Side-chain swaps in a minibinder against a Halorhabdus universal stress protein

The starting design is a 90-residue minibinder modelled against a universal stress protein from Halorhabdus. All structures and binding outcomes here are computational estimates, and none has been measured.

Target sequence: MQVLVGVGGTERSFGALEGALERARQAGDEVAVAVFDDPSATLTREQVRDRISTILEEYDRDVKLQDIDGDPGSQLVQVAENGEFDQLVLGDGNRTPMGKIQLDSIAQFVLFNSHVTVKLVR

Starting design: SIYKLLPDGIVEVGNQLIRVVKEGNSIAYLIRRNPDAEYDPSLSLEEQKRELRRFLEENRDRIIRIAGLTEEEFEEVAQDIVDLYEILTQ

The binder's fourth strand pairs with a target strand, through backbone hydrogen bonds from binder Y29 and I31 to target L120 and V118. Binder A28 and L30 lie against target K119, which forms a salt bridge with binder E23. On the binder's second helix, E76, D80 and E86 pair with target R95 or K100, while L84, I87 and L88 cover target I101, L103 and L111. Each design below is made from the template, meaning the best design so far.

The first design combines E23Y and Y29Q, and predicted binding is greatly reduced. On the third strand, binder Y23 trades the salt bridge with target K119 for packing and hydrogen bonds to the backbone of target G19 and A20. Binder Q29 keeps the strand pairing, but binder E76 loses target R95. Lost charge pairing or the missing ring at position 29 could be responsible.

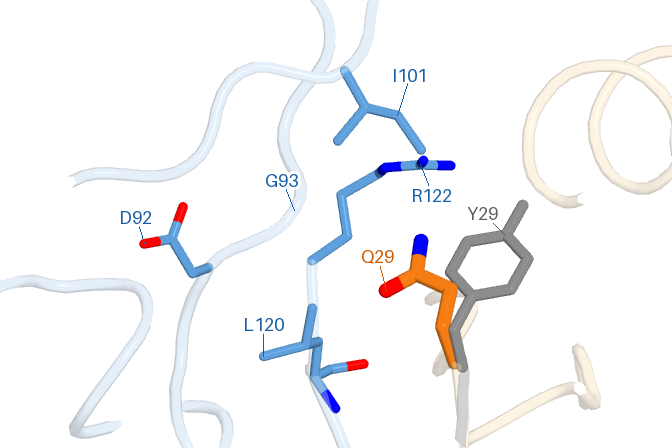
Y29Q, with the old side chain in gray, the new one in orange, and target D92, G93, I101, L120 and R122 in blue. Dashes in these pictures mark polar contacts in a single prediction; the discussion ignores those that don't recur across predictions.

With I31K and D80R, predicted affinity decreases sharply. Binder I31 rests against target L111 and L120, whereas the lysine leaves L120 and hydrogen bonds to the target backbone. Binder R80 pairs with target D92 instead of R95. A charge among leucines and an arginine near target R95 are both plausible costs, but this design cannot separate them.

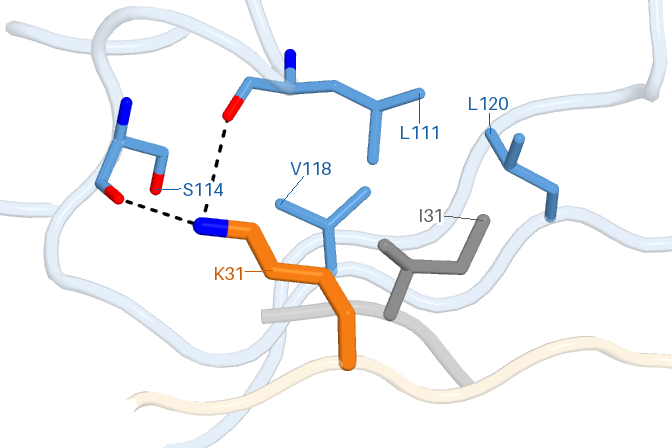
I31K beside target L111, S114, V118 and L120.

Y29M alone is predicted to destabilize the complex. The backbone bond to target L120 survives, but binder A28 loses touch with target V121, and binder R33 with target F112. The tyrosine side chain may help seat the strand in a way that flexible methionine does not.

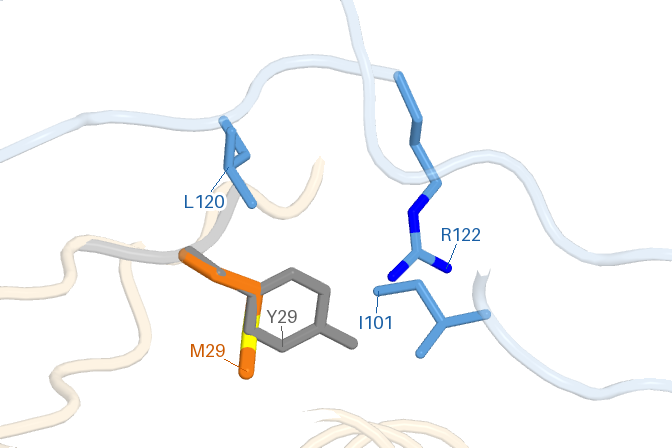
Y29M with target I101, L120 and R122.

Next is L30W, for which predicted binding is reduced. The binder's leucine spans target T117 and K119, while tryptophan keeps only T117. The large ring probably fits this spot on the paired strands less well.

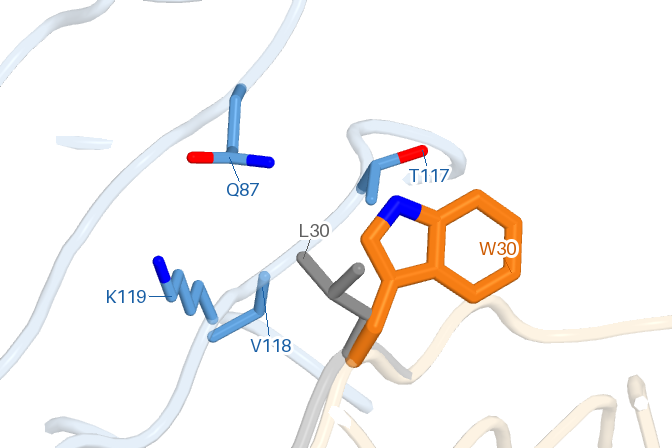
L30W across from target Q87, T117, V118 and K119.

V21Q, on the third strand, leaves predicted binding essentially unchanged. Valine only grazes target K119, and glutamine stays similarly marginal to target R23 and K119. Small contact gains elsewhere bring no clear benefit, and the starting design remains the template.

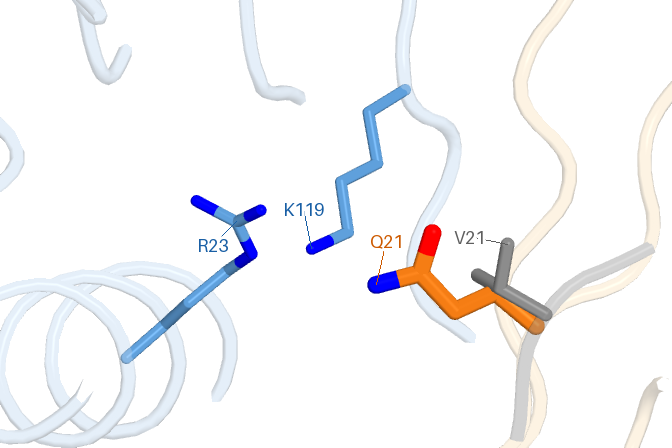
V21Q near target R23 and K119.

For L30A, predicted affinity holds about level. Alanine gives up most of the contact with target T117 and K119, while binder R32 settles against T117 and binder D83 pairs with target K100. Either the leucine contributes little or these shifts compensate. The swap is not kept.

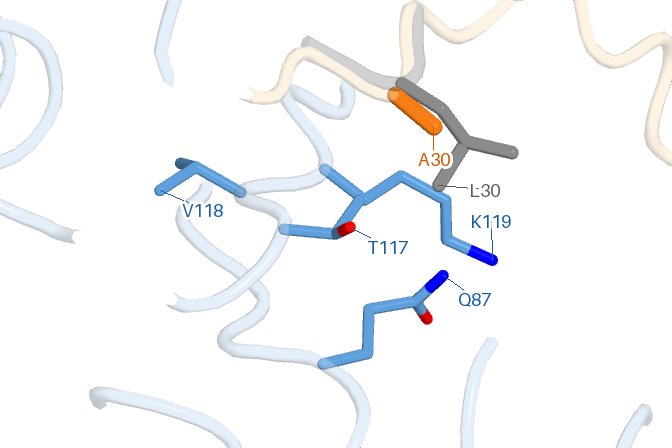
L30A with target Q87, T117, V118 and K119.

Y29G together with D80F is predicted to destabilize the complex severely. Glycine retains the backbone bond to target L120 but has no side chain and generally favors strands poorly. Binder F80 touches target I101 and R122 but cannot form the salt bridge to R95, and binder L84 comes away from target I101 and L103. Either swap could account for the loss.

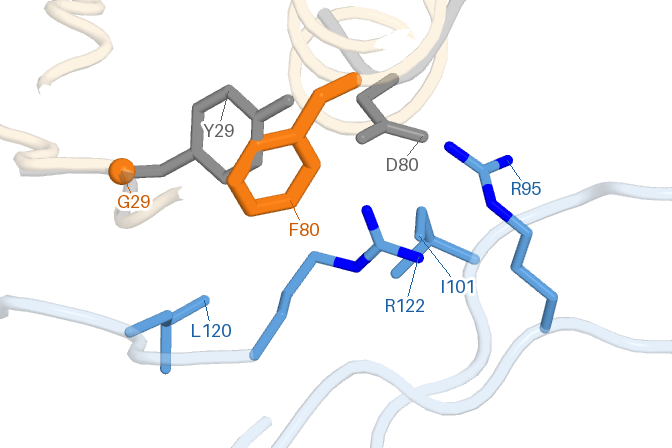
Y29G and D80F among target R95, I101, L120 and R122.

The charge reversal E76R makes little difference to predicted binding. The salt bridge to target R95 becomes a close approach of like charges, and the arginine hydrogen bonds to the backbone of target G99. The original salt bridge thus appears dispensable. The template stays as it is.

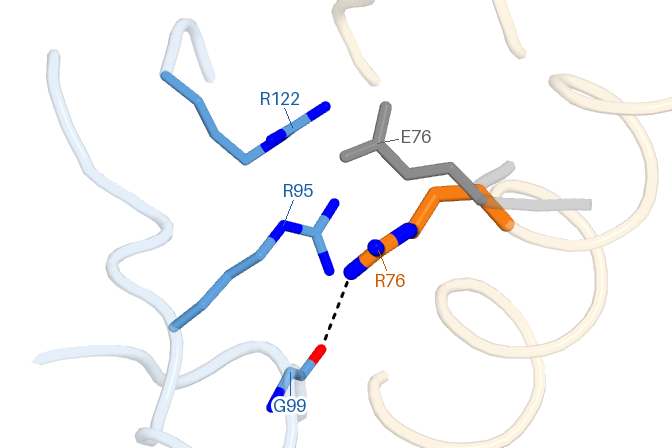
E76R near target R95, G99 and R122.

With A28S, in the fourth strand, predicted binding is improved. Serine stays against target K119 and lets go of V121. Its neighbor, binder I27, gains packing and a backbone hydrogen bond with target R122, and binder E23 adds a salt bridge to target R23, although binder E76 leaves target R95. The benefit may come from a resettled strand, though the I27 backbone bond has also appeared in designs that gain nothing. This design becomes the template.

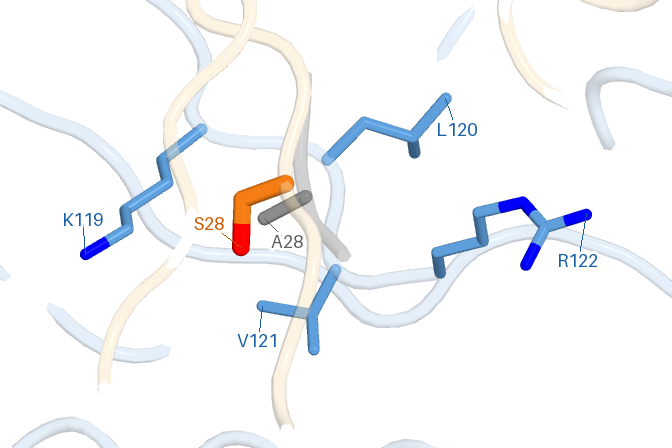
A28S alongside target K119, L120, V121 and R122.

Q16W follows, and predicted affinity increases. On the binder's third strand, glutamine scarcely reaches target L111, whereas tryptophan lies against both L111 and F112. Covering this hydrophobic part of a target helix with a broad ring is the likely benefit. Binder R33 also gains a hydrogen bond to target H115, and binder I87 meets target Q108. The template now carries A28S and Q16W.

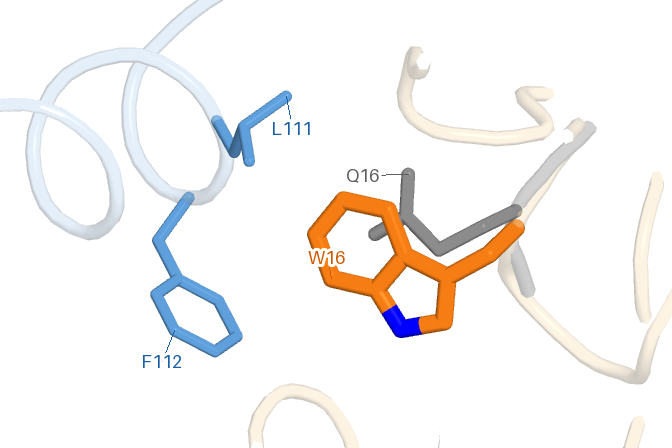
Q16W with target L111 and F112.

Pairing S28Y with R33Y leaves predicted binding about the same. Binder Y28 reaches target V121 as well as K119, but binder Y33 loses the arginine's hydrogen bonds to target F112 and H115, and binder E23 loses its salt bridge to K119. Gains and losses may cancel, and neither swap is carried forward.

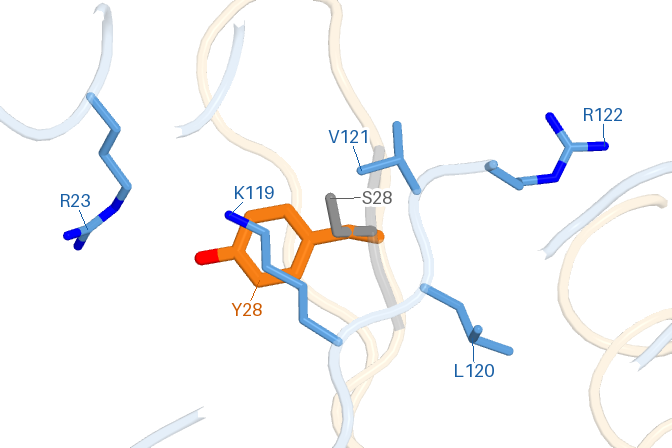
S28Y with target R23 and K119 through R122.

R33K is predicted neither to stabilize nor to destabilize the complex appreciably. Lysine keeps the hydrogen bond to the backbone of target F112 and lies against F112 and H115, without bonding to H115. A similar long, positive side chain seems an adequate substitute, and the template retains arginine.

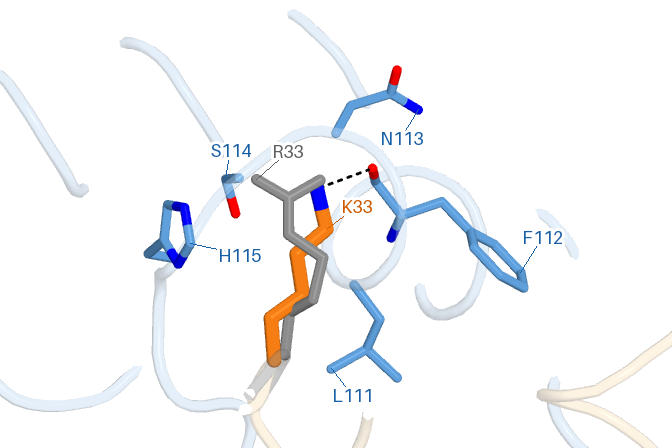
R33K beside target L111 through H115.

When L30P and P35T are made together, predicted affinity decreases. Binder P30 keeps target K119 but loses T117, and binder T35, in a loop, has no lasting contact with the target. Binder I27 also parts from target R122, and binder W16 from target L111. Proline lacks a backbone NH and tends to distort strands, making L30P the likelier cause, though it is not tested alone.

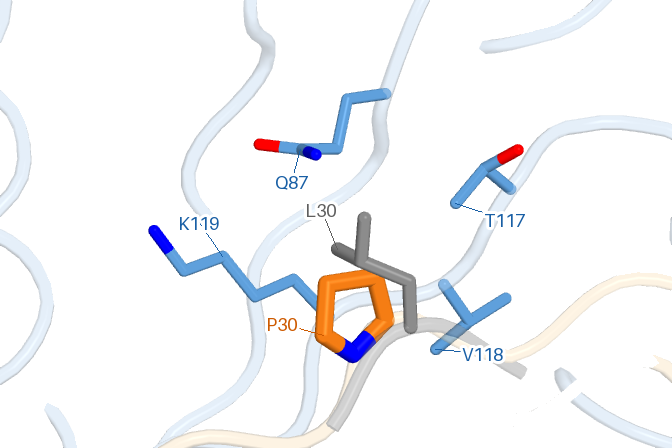
L30P opposite target Q87, T117, V118 and K119.

The combination of V11M and E76S is predicted to stabilize the complex. Binder position 11, on the second strand, makes no persistent target contact with either side chain. In the template, binder E76 forms a salt bridge with target R122, and serine replaces this with a hydrogen bond. These contacts do not explain the gain, and neither swap can be credited alone. Both enter the template.

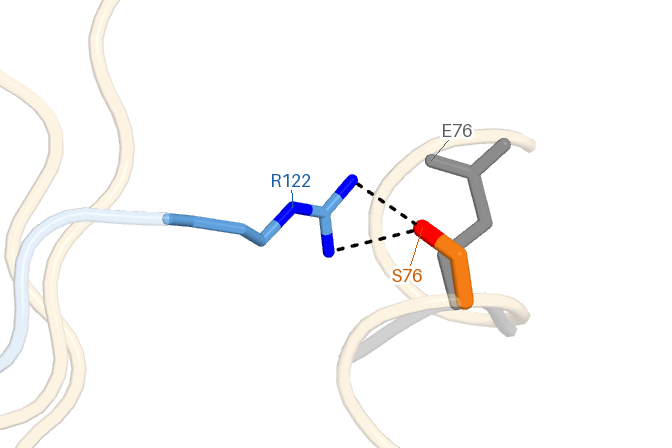
E76S next to target R122.

With S26V and L30T, predicted binding is effectively unchanged. Binder position 26 only brushes target V121 before and after. Threonine, a good strand residue, preserves the leucine's contacts with target T117 and K119, which may be why it is tolerated. Neither swap is kept.

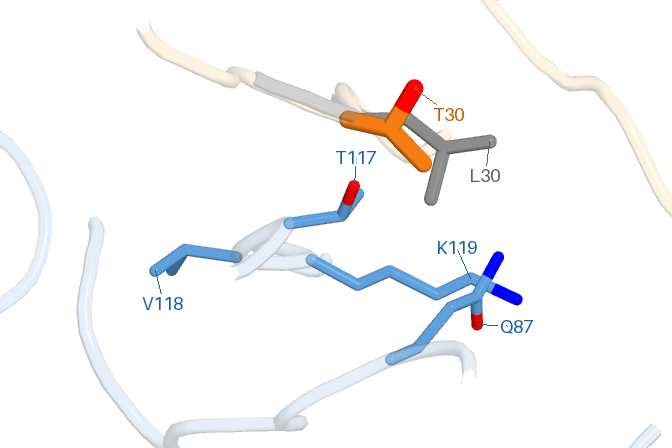
L30T facing target Q87, T117, V118 and K119.

After I31V, predicted affinity stays about where it is. Valine maintains both the contact with target L111 and the backbone bond to target V118, so a slightly smaller hydrophobic side chain appears sufficient. The template keeps isoleucine.

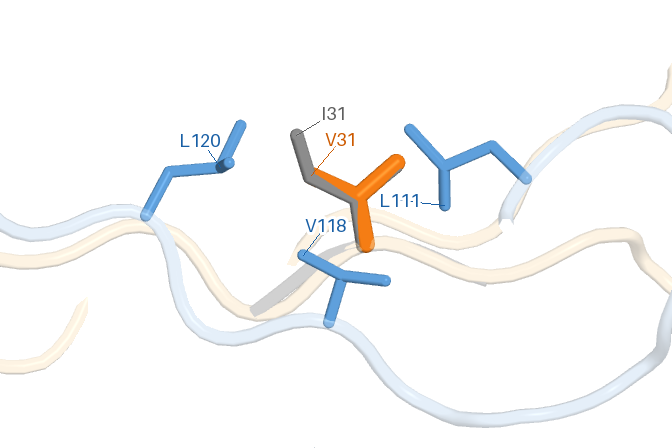
I31V with target L111, V118 and L120.

I31M with P35S produces no clear change in predicted binding. Binder M31 reaches target L120 in addition to L111, while binder S35 loses the proline's contact with target H115 and binder R32 leaves target T117. These small changes may offset each other, and the swaps are not adopted.

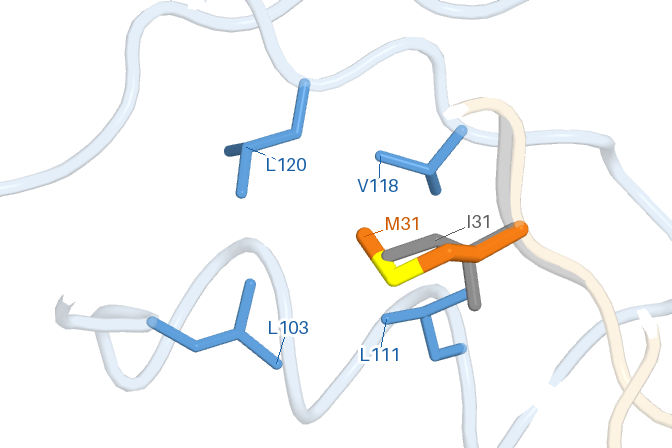
I31M among target L103, L111, V118 and L120.

The best design overall carries V11M, Q16W, A28S and E76S. Its predicted binding is greatly improved over the start, and its interface is modelled with confidence.

Final design: SIYKLLPDGIMEVGNWLIRVVKEGNSISYLIRRNPDAEYDPSLSLEEQKRELRRFLEENRDRIIRIAGLTEEEFESVAQDIVDLYEILTQ

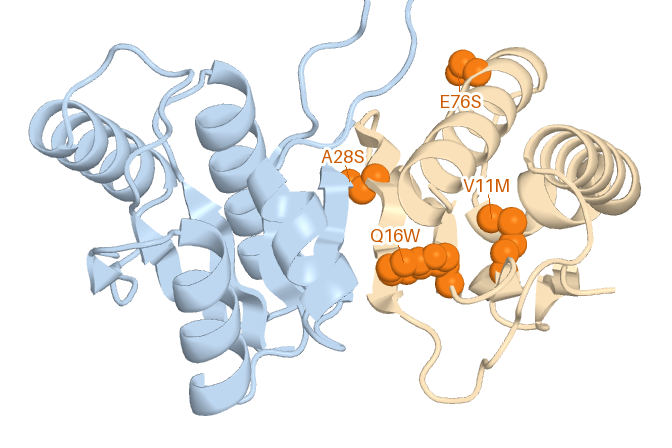
The final complex, with the target in pale blue, the binder in pale orange, and the side chains that differ from the start as orange spheres.

Against this target, the predictions favor a binder strand whose backbone at positions 27, 29 and 31 pairs with target R122, L120 and V118. Along that strand they prefer serine to alanine at 28, and they favor tyrosine at 29, which in the final model lies against target I101 and hydrogen bonds to R122. Binder position 30 accepts leucine, alanine or threonine, and 31 accepts the hydrophobic isoleucine, valine or methionine. Around target L111, F112 and H115, they favor tryptophan at binder position 16, with arginine or lysine serving about equally at 33.

On the binder's helix, the best model keeps hydrophobic L84, I87 and L88 against target I101, L103 and F112. Acidic binder D80 pairs with target R95 and R122, and binder E86 with target K100, while position 76 does not need an acid. The predictions disfavor replacing binder Y29 or placing tryptophan at 30. On the weaker evidence of paired swaps, they also argue against proline at 30, lysine at 31, and giving up the acids at 23 and 80.